User: The target is the sigma 54 modulation protein / S30EA ribosomal protein from Alphaproteobacteria, and the binder is an antibody Fv.

Target: MLVQINTDNRVEGNEVANAAIEERLRERLSRFADRLTRVEVHVRDVDGDRNGGQGIAVSLEARPAGGQPIAVNDQAATVDSAVAGALRKAVDILDRSFAKQDAVR

Starting design: VH: EVQLVQSGAEVKKPGESLKISCKGSGYGFANSFIGWVRQMPGKGLEWMGIIYMPFVATRYSPSFQGQVTISADKSITTAYLQWSSLKASDTAMYYCARQKGRRGKLFEYWGQGTLVTVSS VL: DIVMTQTPLSSPVTLGQPASISCRSSQSLVDSNGYSYLSWLQQRPGQPPRLLIYKASNRLSGVPDRFSGSGAGTDFTLKISRVEAEDVGVYYCMQNLTDPRTFGGGTKVEIK

A model of the two together, with the target as the first chain:
Amino acid sequence: MLVQINTDNRVEGNEVANAAIEERLRERLSRFADRLTRVEVHVRDVDGDRNGGQGIAVSLEARPAGGQPIAVNDQAATVDSAVAGALRKAVDILDRSFAKQDAVR
Amino acid sequence: EVQLVQSGAEVKKPGESLKISCKGSGYGFANSFIGWVRQMPGKGLEWMGIIYMPFVATRYSPSFQGQVTISADKSITTAYLQWSSLKASDTAMYYCARQKGRRGKLFEYWGQGTLVTVSS
Amino acid sequence: DIVMTQTPLSSPVTLGQPASISCRSSQSLVDSNGYSYLSWLQQRPGQPPRLLIYKASNRLSGVPDRFSGSGAGTDFTLKISRVEAEDVGVYYCMQNLTDPRTFGGGTKVEIK
């Protein structure tokens, strides 16, 4: 499973943030790892001083070995919360998608 | 306005442990990289390492790897710098700084410093 | 590690006269976006460091316009057009391109 992380930080390398996010992804998606070829994550600071604490947007795309990619989004006050929210949505979709595939066989 | 408030000065003996703190506020701090900087008496500035607050993820300068521990408690928006066994050569001023936050500026905010004195 | 070399080590100046501080890096500080990741810090006696200039030439809000930064790549200059008594202190350049972050050795500005 190839993991790609893109963060909206322009001034320094994001190796620490990227490694932390990747570790979380691999932990949460571990039971799907043999069925996914690629997971892409984009983390964006949407500059939400006025947005009541919803200033981090995460999008996640997961690509099964056979089938169409799935995409989810979440927003939260912190990067860890937004990543966790997107992962919960992705896991729910992947569980249903793979259960449906497995049932046809 | 972001403020970083550090714990007070410490006088210690060689071999003692120490944990000093850097407390910030708000969601801006919770999404920040917090860096630690040493200044030995009469000397310049040395970058020790950083912590990425959202995941409590750290990176150390090679010069400080294994010499100190950087950690955090996200629930109180506080970063820590810790020694298991202080040496006289650890006598210095220690600063925390917001290395990178939600808005992308570097080293705009500094703590007031914590003076650590280690002597027999 | 990127080595940062500052000159001079000490810059005594007459009040109201200009000061100029040089910083050289052992490697280019330009990233893929074309910005030079060089900061200038001021440390007044007994105080924490204070950011003056980021990305080589961008003055932080609230920094007097007598401070200016210039240069790109490996060769940078901080200028104080007319030194005031409050400008006494040590000035550091710092590279923000890659870890470990590294500082110049400092330049002491003092009134003679």
């Amino acid at each position: 499973m190839l993991v790609q992380i893109n963060t909206d930080n322009r001034v320094e390398g994001n190796e620490v943030a990227n490694a932390a996010i990747e570790e979380r992804l691999r932990e949460r998606l571990s039971r799907f790892a043999d069925r996914l070829t690629r997971v892409e994550v984009h983390v964006r600071d949407v500059d939400g001083d006025r947005n009541g604490g919803q200033g981090i947007a995460v999008s996640l795309e997961a690509r099964p070995a056979g089938g169409q990619p799935i995409a989810v989004n979440d927003q939260a006050a912190t990067v860890d919360s937004a990543v966790a929210g997107a992962l919960r949505k992705a896991v729910d979709i992947l569980d249903r998608s793979f259960a449906k595939q497995d049932a046809v066989r | 306005e972001v403020q970083l408030v550090q714990s007070g000065a410490e006088v210690k003996k060689p071999g003692e442990s120490l944990k000093i703190s850097c407390k910030g506020s708000g969601y801006g701090f919770a999404n920040s990289f917090i860096g630690w900087v040493r200044q030995m008496p009469g000397k310049g500035l040395e970058w020790m390492g950083i912590i990425y607050m959202p995941f409590v993820a750290t990176r150390y300068s090679p010069s400080f790897q294994g010499q100190v521990t950087i950690s955090a408690d996200k629930s109180i928006t506080t970063a820590y710098l810790q020694w298991s066994s202080l040496k006289a050569s650890d006598t210095a001023m220690y600063y925390c700084a917001r290395q990178k936050g939600r808005r992308g500026k570097l080293f705009e905010y500094w703590g007031q410093g914590t003076l650590v004195t280690v002597s027999s | 590690d990127i080595v940062m070399t500052q000159t001079p080590l000490s810059s005594p100046v007459t009040l109201g006269q200009p000061a100029s501080i040089s910083c050289r890096s052992s490697q280019s500080l330009v990233d893929s976006n074309g910005y030079s990741y060089l900061s200038w810090l001021q440390q007044r006696p007994g105080q924490p460091p204070r950011l003056l200039i980021y990305k080589a030439s961008n003055r932080l809000s609230g920094v007097p316009d007598r401070f200016s930064g210039s240069g790109a790549g490996t060769d940078f200059t901080l200028k104080i057009s007319r030194v005031e008594a409050e400008d006494v202190g040590v000035y550091y350049c710092m590279q923000n391109l890659t870890d470990p972050r590294t500082f110049g050795g400092g330049t002491k500005v003092e009134i003679k």

How does this design sit on the target?

Model: Every structure and outcome described here is computed, not measured. Numbering is sequential along each chain.

VH makes the main contacts. In CDR-H2, Phe55 lies against the target's helical residues Ala20, Ile21, Arg24, Val79, Asp80 and Val83. VH Phe33 covers target Val16 and Ala17, and VH Asn31 hydrogen-bonds to the target backbone at Ala77 and Val79. CDR-H3 meets a target loop at Glu12. VH Arg59, Lys74 and Arg102 form salt bridges with target Glu15, Asp80 and Asp45, respectively.

User: What does VH R59K do?

Model: It ranks higher and becomes the running best. Like arginine, the lysine in CDR-H2 pairs with target Glu15 and touches Val16, although it no longer packs against Glu15. These similar contacts do not explain the gain.

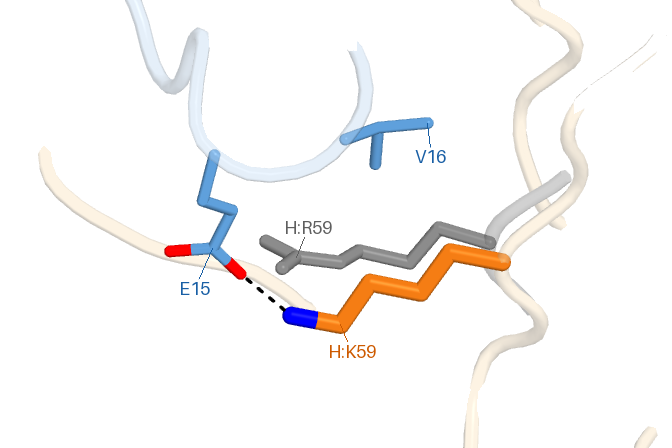
VH R59K beside target Glu15 and Val16, with the old side chain gray, the new one orange and target residues blue. Here and below, any dashes link polar atoms that lie close in one sampled model; the text counts only contacts that most of the models share.

User: What about VH F55E with VL D31V?

Model: The pair is predicted to be very damaging and is dropped. VH Phe55 rests on target Ala20, Ile21, Arg24 and Asp80, while VL Asp31 only grazes target Val11. The variant has no reliable modelled placement. A carboxylate probably suits this largely nonpolar patch beside Asp80 poorly, but the step does not separate the mutations.

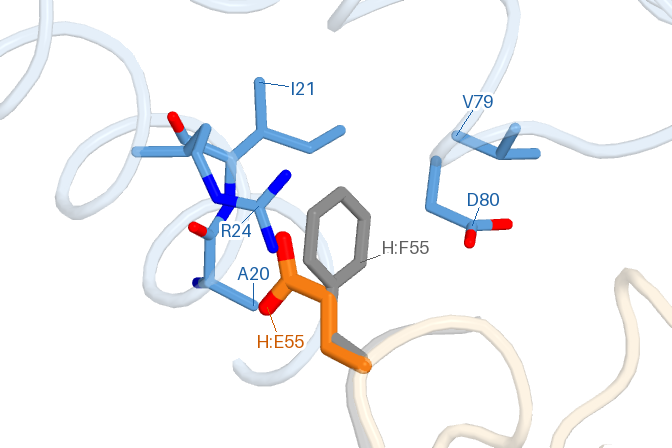
VH F55E, overlaid on the earlier pose, with target Ala20, Ile21, Arg24, Val79 and Asp80.

User: How does VH F33D fare?

Model: It comes out far behind in the prediction. The CDR-H1 ring covers target Asn14, Val16 and Ala17, and with aspartate the binding arrangement becomes uncertain. Replacing that nonpolar cover with a charge that prefers water is the likely cost.

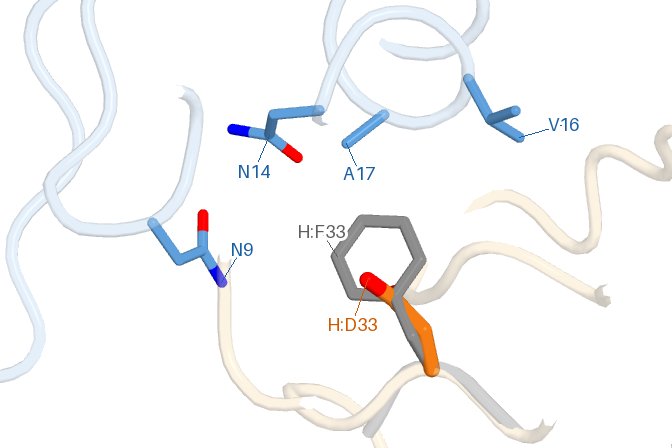
VH F33D, overlaid on the earlier pose, with target Asn14, Val16 and Ala17.

User: And VH F55L?

Model: This is expected to be a much weaker binder, so VH Phe55 stays. The variant cannot be placed with confidence. Leucine is also hydrophobic, which suggests that the surface around target Ala20, Ile21 and Arg24 needs the ring's size or flat shape too.

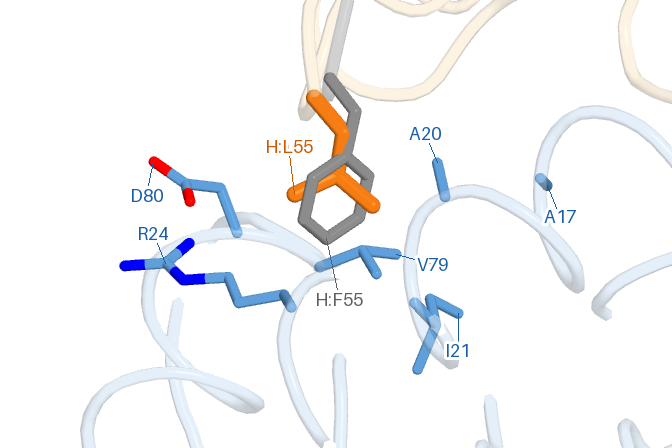
VH F55L with target Ala20, Ile21, Arg24, Val79 and Asp80.

User: What happens with VH Y27W/P54K?

Model: It ranks far lower, and neither mutation is kept. VH Tyr27 in CDR-H1 touches target Gly53, and VH Pro54 sits against target Val79 and Asp80. The new contacts are uncertain, so the bulkier ring, the added charge or both could be responsible.

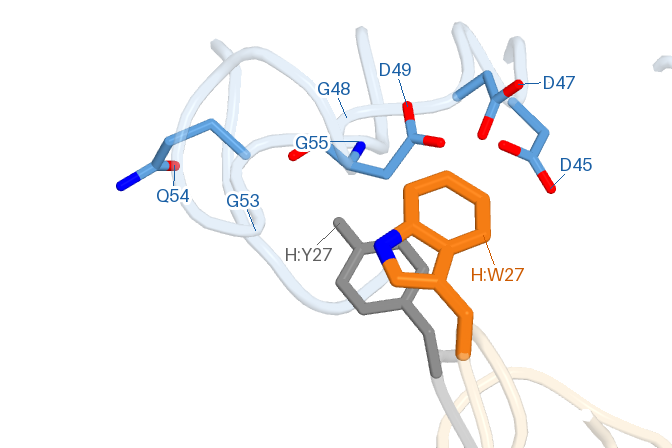
VH Y27W, overlaid on the earlier pose, with target residues including Gly53, Gln54 and Gly55.

User: What comes of VH G101S with VL R101L?

Model: The combination is predicted to be tolerated, leaving the running best unchanged. Both original residues, in CDR-H3 and CDR-L3, only brush target Glu12. The serine grazes target Asn9, and the leucine makes no lasting contact. The binder shifts, bringing VH Arg103 against target Glu12, while VH Arg102 loses its salt bridge to target Asp45.

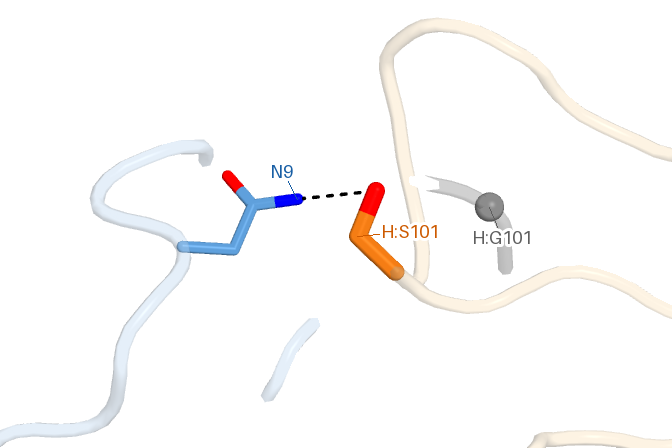
VH G101S near target Asn9, with the old binder overlaid on the new pose.

User: How about VH K100Q?

Model: It is predicted to bind far more weakly. This CDR-H3 lysine lies against target Asn9 and Glu12, and the glutamine variant has no dependable pose. Losing a positive charge near Glu12 may be the reason.

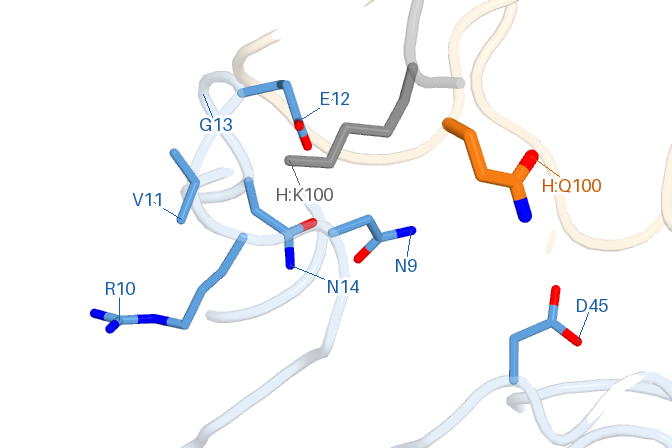
VH K100Q, overlaid on the earlier pose, with target Asn9 through Asn14 and Asp45.

User: And VH K100Y?

Model: Tyrosine also ranks far lower, again without a trustworthy placement, so VH Lys100 remains. Neither a neutral amide nor an aromatic ring substitutes, which points to lysine's charge or flexible reach beside the target loop.

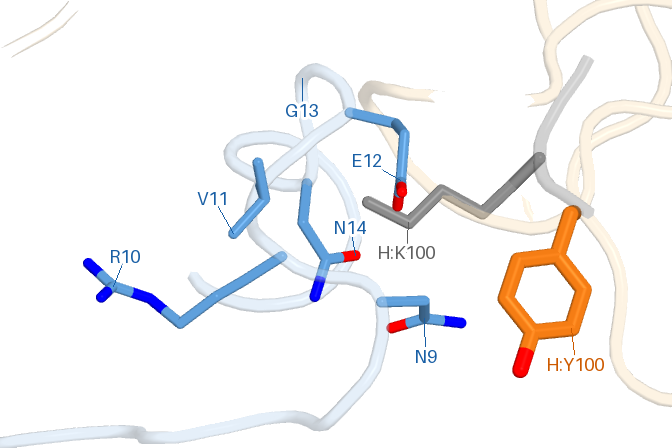
VH K100Y, overlaid on the earlier pose, with target Asn9 through Asn14.

User: What is the effect of VH Y52F?

Model: It is predicted to be advantageous and is carried forward. The CDR-H2 ring keeps its contact with target Ala17 and now reaches Val79. Removing the hydroxyl plausibly suits these nonpolar neighbors. The gain comes even though the salt bridge between VH Arg102 and target Asp45 disappears.

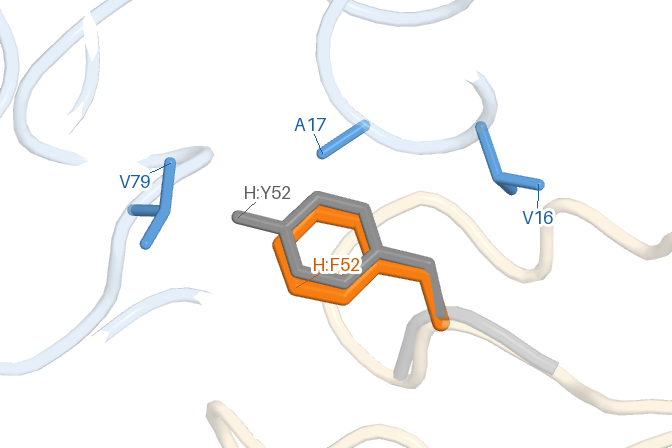
VH Y52F with target Val16, Ala17 and Val79.

User: Where does VH A57F land?

Model: Far behind the running best in the prediction, so it is discarded. The CDR-H2 alanine just skims target Val16 and Ala20. There may be no room for a ring against that helix, though the variant's placement is too uncertain to confirm a clash.

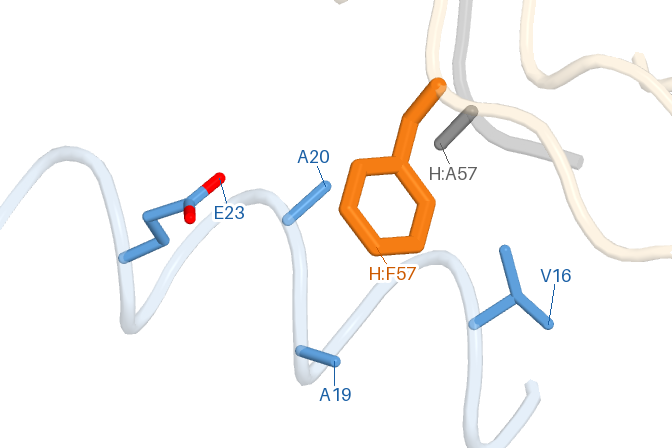
VH A57F with target Val16, Ala19, Ala20 and Glu23.

User: What does VH G101F do?

Model: It is predicted to bind more tightly and becomes the running best. Glycine makes only glancing contact with target Arg10, whereas phenylalanine nestles against Val11, Val43, Ile56 and Val79. The ring appears to fill a hydrophobic site where the target's loop, strands and helix meet. VH Arg102 also comes to rest against target Asp45.

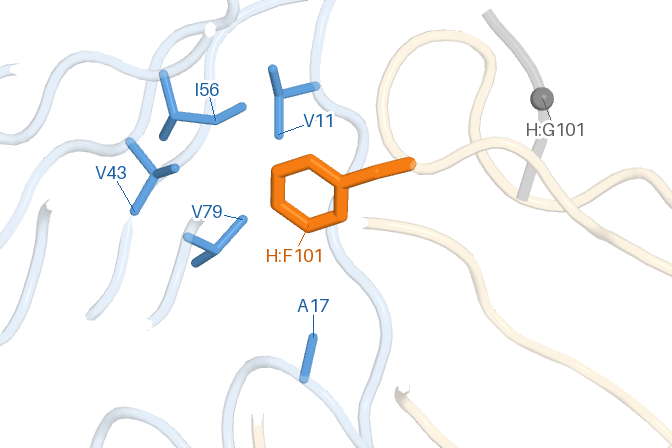
VH G101F with target Val11, Val43, Ile56 and Val79, the old binder overlaid on the new pose.

User: How does VH P54A compare?

Model: It ranks about level and is not adopted. Proline presses against target Val79 and Asp80, while alanine hardly reaches Asp80. New contacts may compensate: VH Ile50 and Phe52 meet target Val16, and VL Asp99 makes a backbone hydrogen bond to target Glu15.

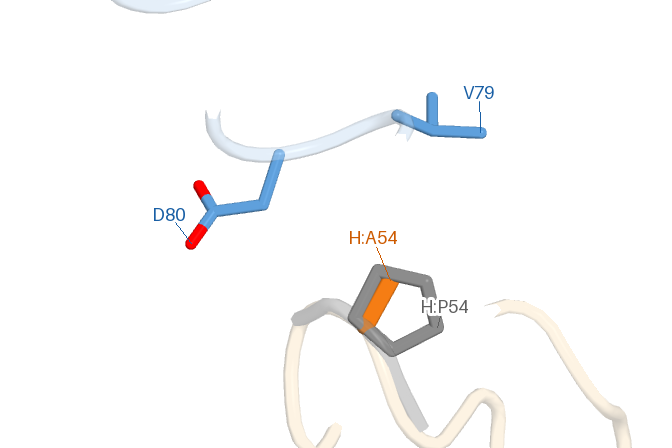
VH P54A with target Val79 and Asp80.

User: What about VH E108D?

Model: The prediction is essentially unchanged, and the running best stands. Neither acid at this CDR-H3 position contacts the target consistently. VH Gly104 gains a backbone hydrogen bond to target Glu12, with no evident benefit.

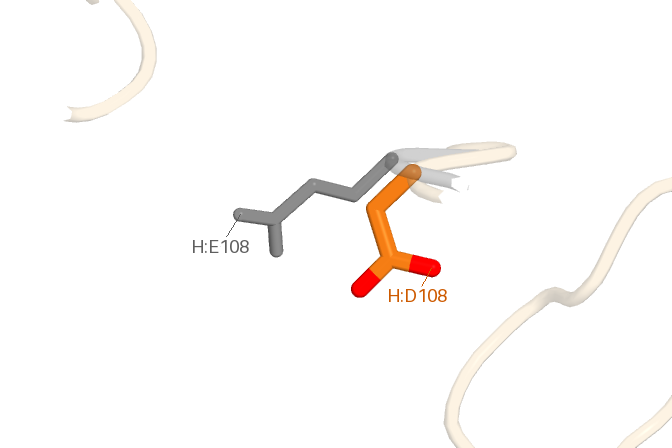
VH E108D, with no target residue close enough to be drawn.

User: And VH R102S/R103G?

Model: The pair comes out ahead in the prediction, and both are kept. VH Arg102 lies against target Asp45 and Gly48; serine instead hydrogen-bonds to Asp45 and touches Val11. VH Arg103 only brushes target Arg10 and Glu12; glycine forms a backbone-to-backbone hydrogen bond with Arg10.

Elsewhere, VH Gln99 and Gly104 gain hydrogen bonds to target Asn14 and Glu12, respectively, and VH Phe52 reaches target Val16. Smaller residues may let CDR-H3 settle closer, but neither mutation can be credited alone.

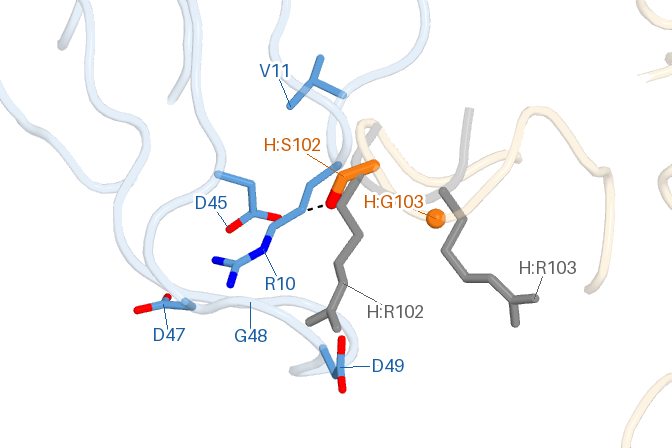
VH R102S/R103G with target residues including Arg10, Val11, Asp45 and Gly48.

User: What happens with VH F101G?

Model: It is predicted to be severely damaging, so phenylalanine stays. Packing against target Val11, Val43, Ile56 and Val79 gives way to a faint touch on Glu12. VH Phe52 loses target Val16, and the hydrogen bonds from VH Gln99 and Lys105 to target Asn14 and Gly13 vanish. This reversal suggests that the ring also steadies the surrounding interface.

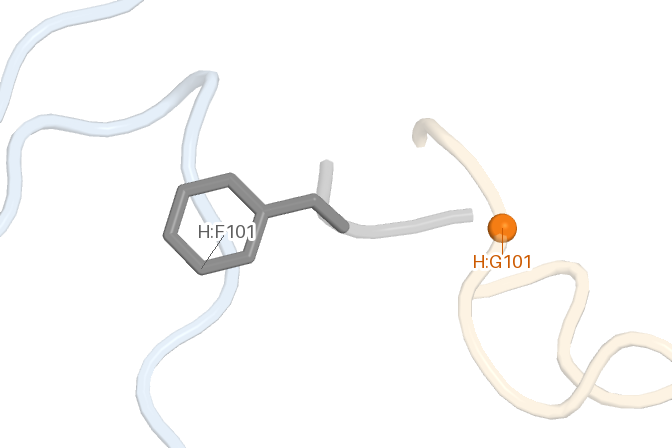
VH F101G, with the old binder overlaid on the new pose and no target residue close enough to be drawn.

User: Which design ranks highest overall?

Model: The one carrying VH Y52F/R59K/G101F/R102S/R103G, with VL unchanged. It ranks far above the start, and its interface is predicted with confidence.

Final design: VH: EVQLVQSGAEVKKPGESLKISCKGSGYGFANSFIGWVRQMPGKGLEWMGIIFMPFVATKYSPSFQGQVTISADKSITTAYLQWSSLKASDTAMYYCARQKFSGGKLFEYWGQGTLVTVSS VL: DIVMTQTPLSSPVTLGQPASISCRSSQSLVDSNGYSYLSWLQQRPGQPPRLLIYKASNRLSGVPDRFSGSGAGTDFTLKISRVEAEDVGVYYCMQNLTDPRTFGGGTKVEIK

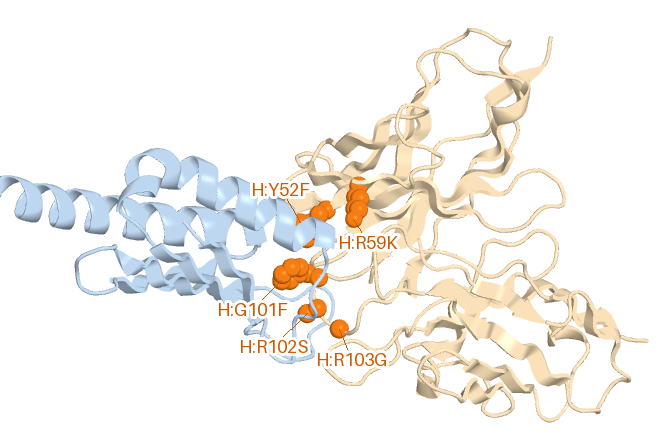
The final complex, with the target pale blue, the binder pale orange and side chains that differ from the start as orange spheres.

User: What does this target want from a binder?

Model: The predictions favor aromatic rings on two adjoining surfaces. VH Phe33, Phe52 and Phe55 cover the target's helices, while VH Phe101 occupies the site lined by target Val11, Val43, Ile56 and Val79.

Around them, they favor lysine at VH 59 and 100, and the small VH Ser102 and Gly103 together, which hydrogen-bond to target Asp45 and Arg10. VH Asn31 and Lys74 keep their polar contacts, and VL Tyr37 and Lys55 engage target Glu12, though no step tests these four. VH 54 tolerates alanine, and VH 108 aspartate.

The predictions argue against aspartate at VH 33, leucine at VH 55, a bulky ring at VH 57, glutamine or tyrosine at VH 100, and removing the ring at VH 101.